# Mutating a nanobody against a KTSC domain protein

The target is a KTSC domain-containing protein from Pedobacter agri.

Target sequence: MKKVTLLNQSFNVHDRLEQFNVNIAQSSSVSFFGSNPNTGSMFVQFKNGGTYIYSGVTPEVRKEMHTAPSIGSFISKNLVKKFPSEKLEGKGIFS

Starting nanobody, numbered sequentially: QVQLQESGGGLVQPGGSLRLSCAASGTIISLGVFGWYRQAPGKERELVASIDYDGDIDYAESVEGRFTISRDNVKNTLYLQMNSLKPEDTAMYYCRDELEHSWGQGTQVTVSS

Folding the sequences together gives this model.
């Protein structure tokens, strides 16, 4: 069972997200996001929705996500409609 | 299970208007990313309009200024108001839950004199 520490708080990490970095999103709609540096996959955990893993995400999109003025808008415009995903059973990142 | 049910299609003359509805269950429209797609005979399905959880809207160039996507959070229903309809708008129209990759069954829009 993997744990990460973010802002001095410990979180559990779903087994499917073991190889992903984890970032807290500054967003009204997104809680966490991250990438797997080995595969180019990204995950997104929505505040009122599920956790999704997106595959085939290009390096350019991954870089732009970290500098986007609105992470929620970036995800909806550049990730959700552009790349295949799978929904995780249960929460991805939880305390 | 996500279920999406389109309605409101029909036959209309050029320049006319229609409003499509997509009633949703098993998903919450205001918390997701939803779109209207269309498929004309012999063509690939194309995005017409989308709205996200922040209320951000995108339109295809071919419909911008004529079509309006909206939602009713109480009814959990997605809408597409189509004005100034043209024969080239003739297609089967589908709503889609972009997070769940779920499709409705479609509603036919035919624009003909």
């Amino acid at each position: 069972m993997k744990k990460v520490t973010l802002l001095n708080q410990s979180f559990n990490v779903h087994d499917r997200l073991e190889q992903f970095n984890v970032n807290i999103a500054q967003s009204s709609s997104v809680s966490f996001f991250g990438s797997n540096p080995n595969t180019g996959s990204m995950f997104v955990q929505f505040k009122n929705g599920g956790t999704y893993i997106y595959s085939g995400v290009t390096p350019e999109v991954r870089k732009e996500m970290h500098t986007a003025p609105s992470i929620g808008s970036f995800i909806s415009k550049n990730l959700v409609k552009k790349f295949p995903s799978e929904k995780l059973e249960g929460k991805g990142i939880f305390s | 299970q996500v279920q999406l049910q389109e309605s409101g299609g029909g036959l209309v003359q050029p320049g006319g208007s229609l409003r499509l509805s997509c009633a949703a269950s098993g998903t919450i429209i205001s918390l997701g990313v939803f779109g209207w797609y269309r498929q004309a005979p012999g063509k690939e399905r194309e995005l017409v309009a989308s709205i996200d959880y922040d209320g951000d809207i995108d339109y295809a160039e071919s419909v911008e200024g004529r079509f309006t996507i909206s939602r009713d959070n109480v009814k959990n229903t997605l809408y597409l108001q189509m004005n100034s309809l043209k024969p080239e708008d003739t297609a089967m129209y589908y709503c889609r839950d972009e997070l769940e990759h779920s499709w409705g069954q479609g509603t036919q829009v035919t624009v003909s004199s």

All structures and binding effects described here are computed predictions, not measurements.

## Step 1

Problem: Binder Ile28 in CDR1 has no steady target contact, while Asp54 in CDR2 hydrogen-bonds to target Ser29. What does p.Ile28Thr + p.Asp54Glu do?

Solution: The pair is predicted to strengthen binding and becomes the baseline. Thr28 makes no steady contact either, and Glu54 trades the hydrogen bond for packing against target Ser73. Binder Tyr53 gains a hydrogen bond to the target's Ser76 backbone. Glutamate's longer reach may help, but neither mutation is tested alone.

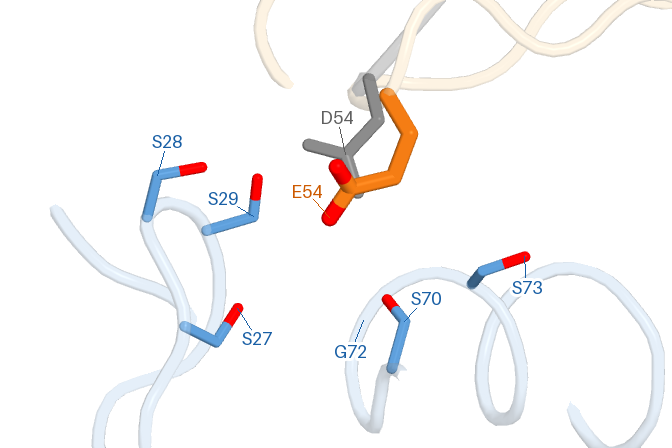
p.Asp54Glu near target Ser29 and Ser73, with the old side chain gray, the new one orange and target residues blue. The close-ups each come from a single predicted structure, whose polar contacts are dashed; some don't hold up in repeat predictions, and the text doesn't count them.

## Step 2

Problem: Binder Asp52 hydrogen-bonds to target Ser76, and Leu99 in CDR3 rests against target Phe46, Tyr52 and Val80. How does p.Asp52His + p.Leu99Phe fare?

Solution: It badly underperforms in silico, so the baseline stays. The nanobody cannot be placed reliably, leaving no contacts to explain why.

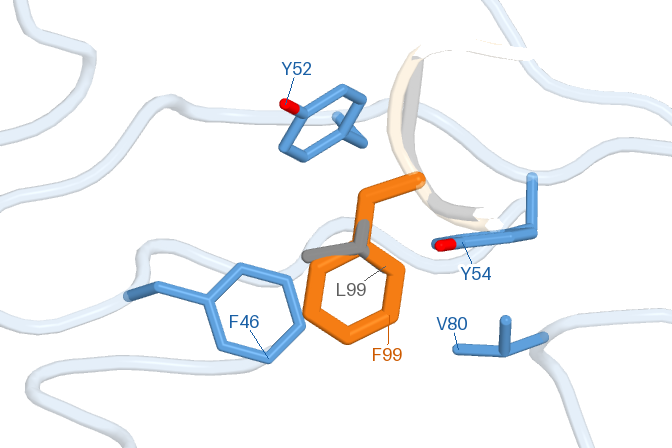
p.Leu99Phe overlaid on the earlier design's pose, near target Phe46, Tyr52 and Val80.

## Step 3

Problem: Binder Leu31 in CDR1 touches target Asn48, and Ser50 in CDR2 hydrogen-bonds to target Lys81. What follows from p.Leu31Arg + p.Ser50Asp?

Solution: The modelled interaction gets stronger, and both mutations join the baseline. Arg31 still touches Asn48, while Asp50 forms a salt bridge with Lys81. Pairing that positive lysine with a negative charge is a plausible reason, though Arg31 may contribute.

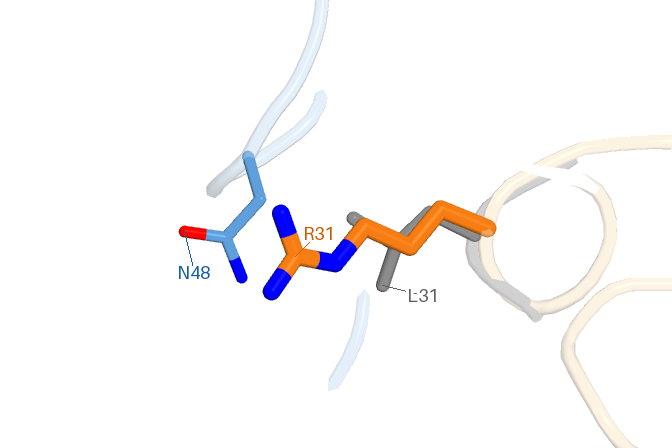
p.Leu31Arg beside target Asn48.

## Step 4

Problem: Binder Tyr53 in CDR2 nestles among target Ser29, Phe46, Gly72 and Ser76, while Glu98 in CDR3 lies against target Lys81. What does p.Tyr53Ser + p.Glu98Trp do?

Solution: The pair is predicted to be very damaging and is dropped. Trp98 keeps the Lys81 contact. Ser53 hydrogen-bonds to Ser29 and Ser76 but loses all the ring's packing, a likely cost. Binder Asp52 also loses its hydrogen bond to Ser76.

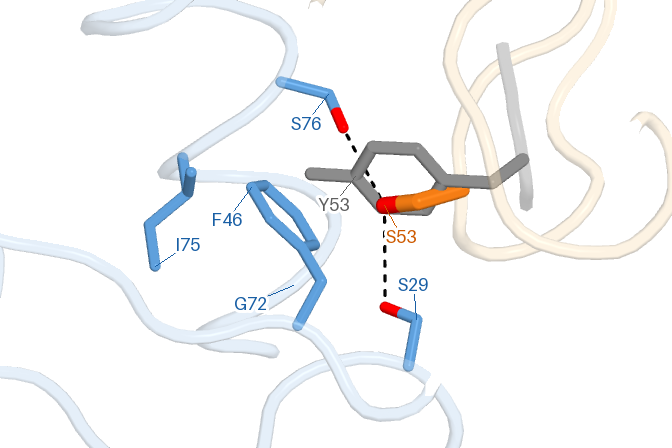
p.Tyr53Ser among target Ser29, Phe46, Gly72 and Ser76.

## Step 5

Problem: Binder Glu98 touches target Lys81 without forming a salt bridge. What happens with p.Glu98Phe alone?

Solution: This mutation is predicted to be advantageous and is carried forward. Phe98 lies against Lys81, as binder Val33 and Asp50 now do, and binder Asp58 picks up a salt bridge to it. A nonpolar neighbor probably suits the lysine's hydrocarbon stem while the aspartates pair with its charged tip.

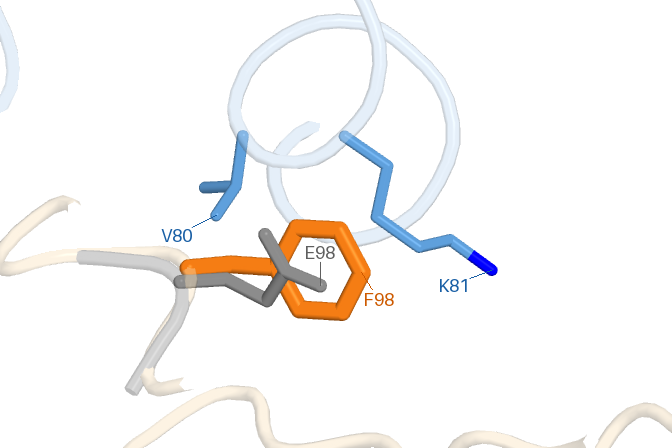
p.Glu98Phe beside target Val80 and Lys81.

## Step 6

Problem: Binder Leu99 covers the hydrophobic patch of target Phe46, Tyr52 and Val80. How does p.Leu99Pro compare?

Solution: It is predicted to weaken binding greatly, so leucine stays. Pro99 reaches Tyr52 and Val80 but not Phe46, and binder Glu54 loses the hydrogen bond to target Ser29 that it regained in step 3. Proline probably covers the patch poorly and may constrain the loop.

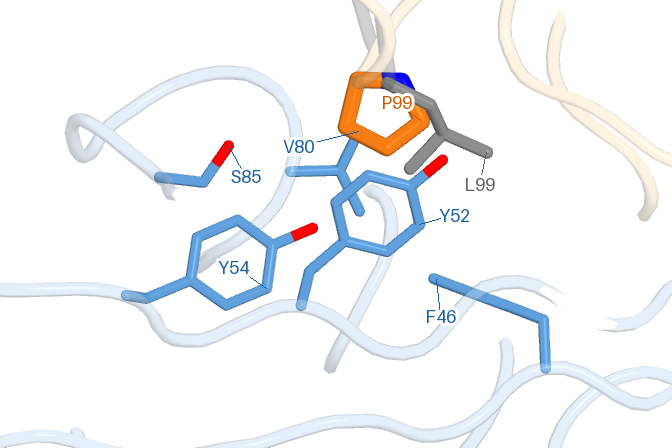
p.Leu99Pro near target Phe46, Tyr52 and Val80.

## Step 7

Problem: Binder Asp52 hydrogen-bonds to target Ser76, while Glu54 bonds to target Ser29 and touches Gly72. What does p.Asp52Thr + p.Glu54Tyr do?

Solution: The variant severely underperforms in silico and is set aside. No trustworthy binding arrangement emerges, so contacts cannot show which mutation is responsible.

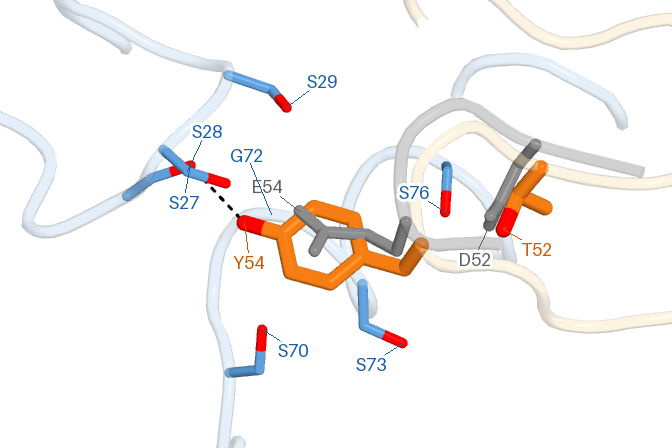
p.Asp52Thr + p.Glu54Tyr near target Ser29, Gly72 and Ser76.

## Step 8

Problem: Binder Val33 in CDR1 touches target Val80 and Lys81, and Leu99 covers the hydrophobic patch. What comes of p.Val33Phe + p.Leu99Val?

Solution: The modelled interaction gets much weaker, and neither is kept. Phe33 adds contact with target Ser76, but the shorter Val99 misses Val80. Binder Asp58 loses its Lys81 salt bridge, although Asp52 gains one to target Lys77. Crowding at one position and underfilling at the other could both contribute.

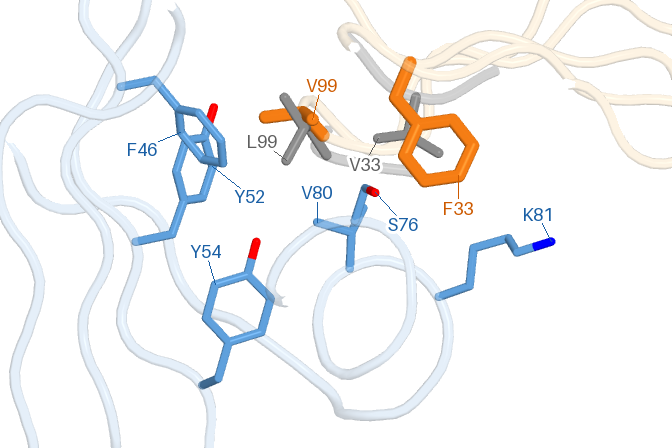
p.Val33Phe + p.Leu99Val near target Phe46, Val80 and Lys81.

## Step 9

Problem: Binder Asp50 pairs with target Lys81, and Asp52 hydrogen-bonds to target Ser76. How does p.Asp50Asn + p.Asp52Gly fare?

Solution: It is predicted to be highly damaging, and the baseline holds. Removing two negative charges near the target's lysines may be costly, but the modelled placement is too uncertain to confirm this.

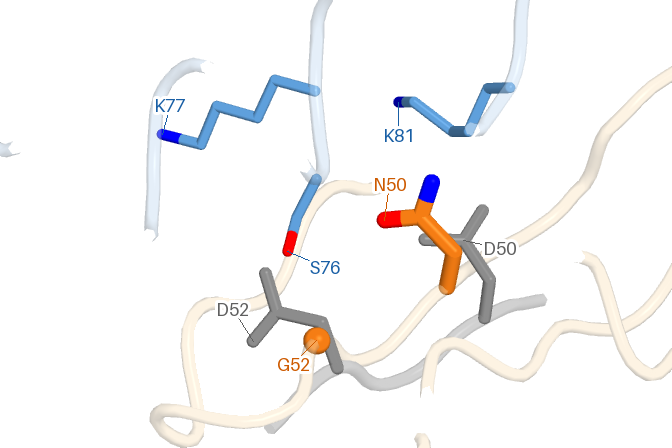
p.Asp50Asn + p.Asp52Gly near target Ser76, Lys77 and Lys81.

## Step 10

Problem: In the binder's CDR3, Leu99 sits on the hydrophobic patch and His101 hydrogen-bonds to target Ser85. What does p.Leu99Tyr + p.His101Gln do?

Solution: Predicted binding weakens sharply, so both are dropped. Tyr99 retains all three patch contacts, while Gln101 only grazes Ser85. The lost hydrogen bond or a poorly fitting ring could be responsible.

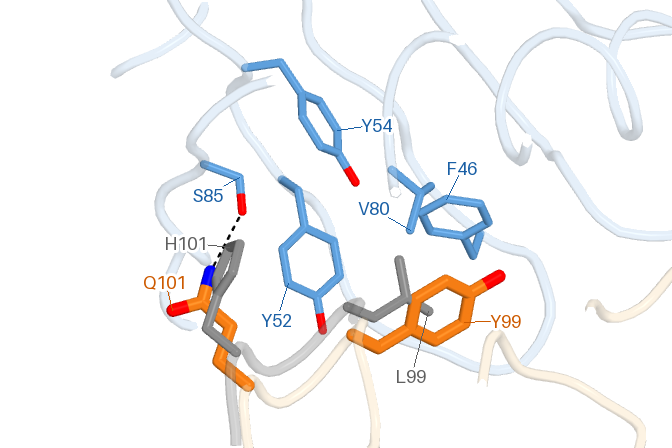
p.Leu99Tyr + p.His101Gln near target Phe46, Tyr52 and Ser85.

## Step 11

Problem: Binder Tyr53 and Leu99 both touch target Phe46, among their other partners. What follows from p.Tyr53Asn + p.Leu99Arg?

Solution: This pair underperforms heavily in silico and is discarded. Asn53 makes only a hydrogen bond to target Ser29. Arg99 touches target Phe46 and Tyr52 but misses Val80. Lost ring packing and a charge on a hydrophobic surface are both plausible costs.

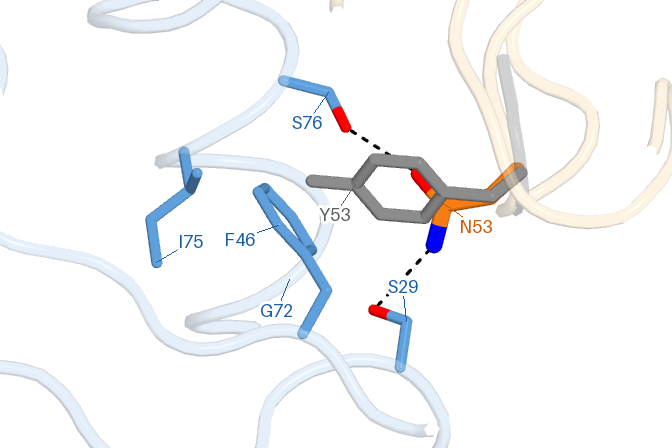
p.Tyr53Asn among target Ser29, Phe46 and Gly72.

## Step 12

Problem: Binder Asp50 lies against target Lys81 and forms a salt bridge with it. What happens with p.Asp50Tyr?

Solution: The modelled interaction gets far weaker, so aspartate remains. Tyr50 still touches Lys81, but the salt bridge disappears, as does binder Val33's contact with that lysine. Charge and compact size appear to matter more than extra surface.

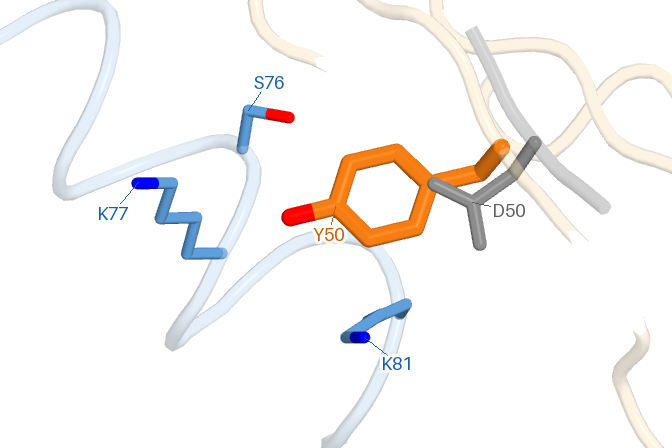
p.Asp50Tyr near target Ser76, Lys77 and Lys81.

## Step 13

Problem: Binder Leu99 meets target Phe46, Tyr52 and Val80. What does p.Leu99Asn, similar in size but polar, do?

Solution: It is predicted to weaken binding and is not kept. Asn99 holds on to Tyr52 and hydrogen-bonds to target Tyr54, but leaves Phe46 and Val80. The new bond apparently cannot repay the lost hydrophobic packing.

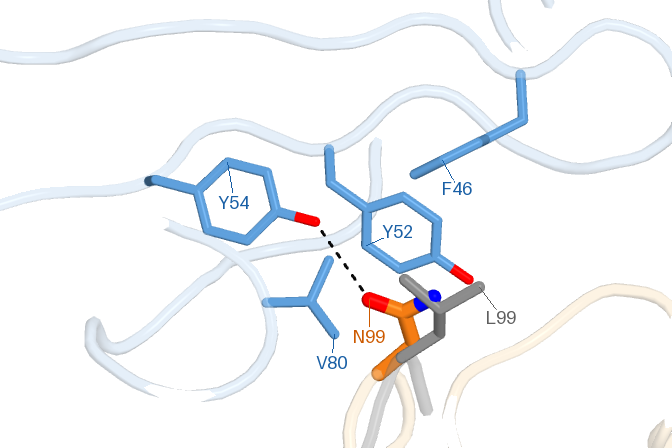
p.Leu99Asn near target Phe46, Tyr52, Tyr54 and Val80.

## Step 14

Problem: Binder Phe98 rests against target Lys81. How does p.Phe98Leu compare?

Solution: The mutation is predicted to be tolerated, with no clear change, and the baseline keeps Phe98. Leu98 only brushes target Val80 and Lys81. This suggests that being nonpolar, or simply lacking glutamate's charge, matters more here than having a ring.

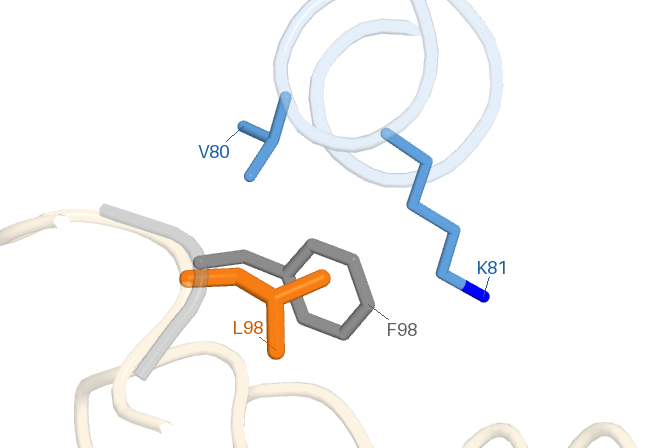
p.Phe98Leu beside target Val80 and Lys81.

## Step 15

Problem: Binder Glu54 contacts target Ser29 and Gly72, and Leu99 occupies the hydrophobic patch. What comes of p.Glu54Asp + p.Leu99Phe?

Solution: The variant underperforms in silico, leaving the baseline unchanged. Asp54 keeps the Ser29 hydrogen bond but loses Gly72, while Phe99 touches the same residues as leucine. Shorter reach or the ring's shape may be responsible, but the contacts do not settle it.

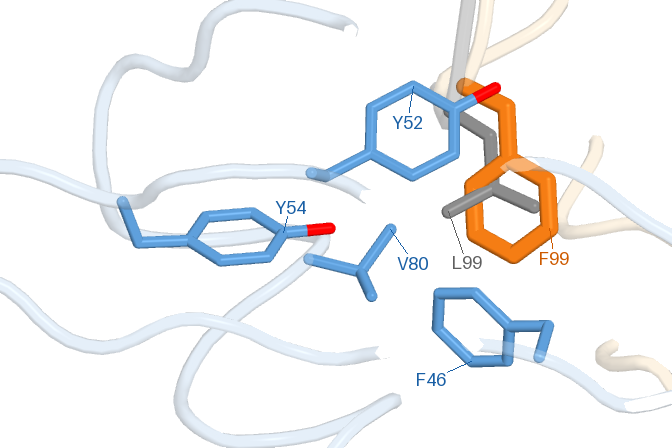
p.Leu99Phe near target Phe46, Tyr52 and Val80.

## Step 16

Problem: Binder Tyr53 hydrogen-bonds to the target backbone at Gly72 and Ser76. Binder Glu100 hydrogen-bonds to target Tyr52 and forms a salt bridge with Lys87. What does p.Tyr53His + p.Glu100Lys do?

Solution: It is predicted to be severely damaging and is dropped. Lys100 might repel Lys87, but there is no dependable model of the complex to check.

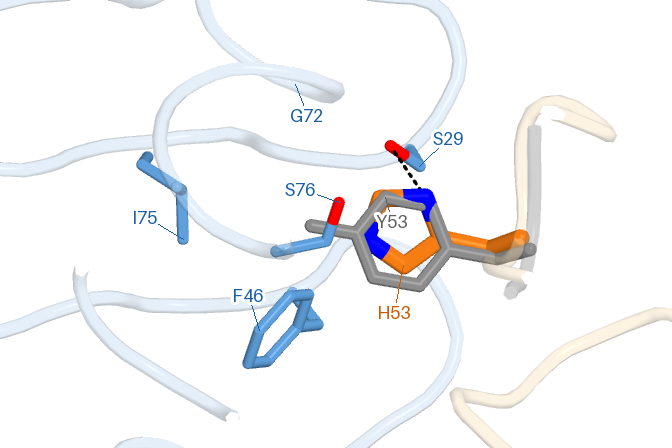
p.Tyr53His among target Phe46, Gly72 and Ser76.

## Step 17

Problem: Binder Tyr53 and Glu54 both contact target Ser29 and Gly72. How does p.Tyr53Ser + p.Glu54Asp fare?

Solution: Modelled binding becomes much weaker, and neither is retained. Ser53 scarcely reaches Ser29, and Asp54 hydrogen-bonds to target Ser28 instead. As in step 4, the missing ring is a likely cause, though not an isolated one.

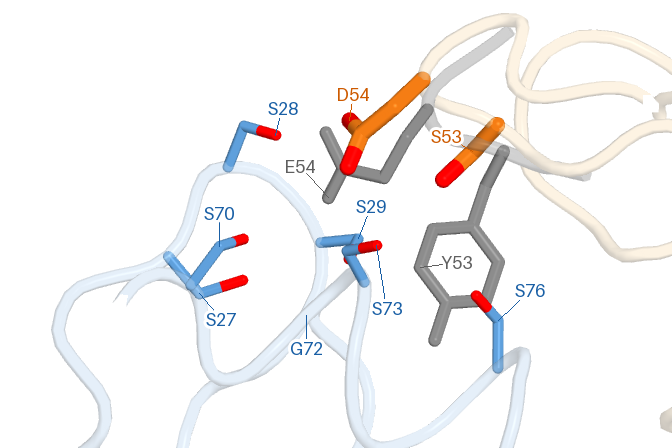
p.Tyr53Ser + p.Glu54Asp near target Ser28, Ser29 and Gly72.

## Step 18

Problem: Binder Tyr53 spans target Ser29, Phe46, Gly72 and Ser76. What does p.Tyr53Asn do alone?

Solution: It is predicted to weaken binding greatly, so tyrosine stays. Asn53 touches and hydrogen-bonds to Ser29 only. A small polar side chain seems unable to bridge the target's loop, strand and helix.

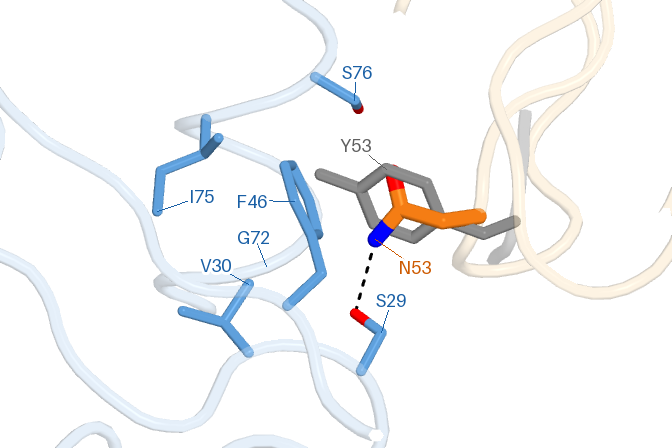
p.Tyr53Asn among target Ser29, Phe46, Gly72 and Ser76.

## Step 19

Problem: Binder Tyr53 combines ring packing with hydrogen bonds to the target backbone at Gly72 and Ser76. What happens with p.Tyr53His, which is also aromatic?

Solution: Histidine underperforms by a wide margin in silico and is not kept. It still touches target Ser29, Phe46 and Gly72, hydrogen-bonding to Ser29 and the Gly72 backbone, but loses Ser76 entirely. Binder Asp56 also loses a salt bridge to target Lys77. Tyrosine's full length probably matters.

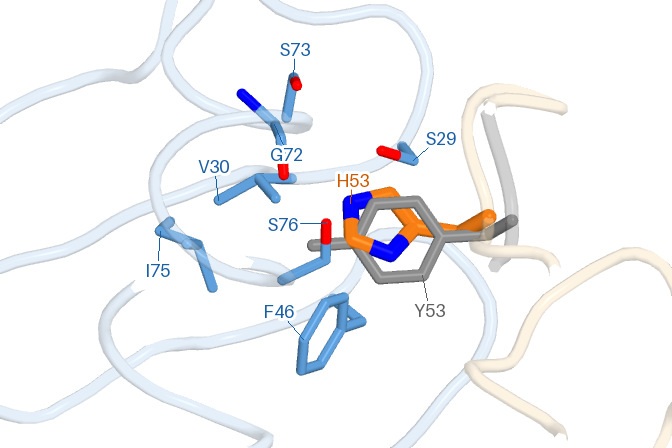
p.Tyr53His among target Ser29, Phe46, Gly72 and Ser76.

## What this target wants

The best design is the baseline from step 5, carrying p.Ile28Thr + p.Leu31Arg + p.Ser50Asp + p.Asp54Glu + p.Glu98Phe. It far outperforms the start in silico, with a confidently modelled interface.

Final sequence: QVQLQESGGGLVQPGGSLRLSCAASGTTISRGVFGWYRQAPGKERELVADIDYEGDIDYAESVEGRFTISRDNVKNTLYLQMNSLKPEDTAMYYCRDFLEHSWGQGTQVTVSS

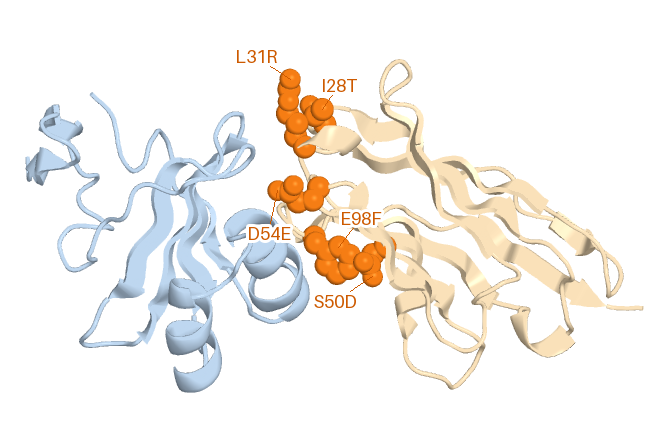
The final complex, with the target pale blue, the binder pale orange and mutated side chains as orange spheres.

The predictions favor two closely fitted binder anchors. Tyr53 reaches from target Ser29 and Phe46 to the helix at Gly72 and Ser76, and Leu99 covers target Phe46, Tyr52 and Val80. Around target Lys81, they favor a compact acid at binder position 50 and a nonpolar residue, phenylalanine or leucine, at 98.

The favored design also keeps binder Asp52, Glu54, Asp56, Asp58, Glu100 and His101 facing the target's serines and lysines, although none is tested alone. The predictions argue against shrinking binder Tyr53, changing the shape or polarity of Leu99, or removing acids that pair with target lysines.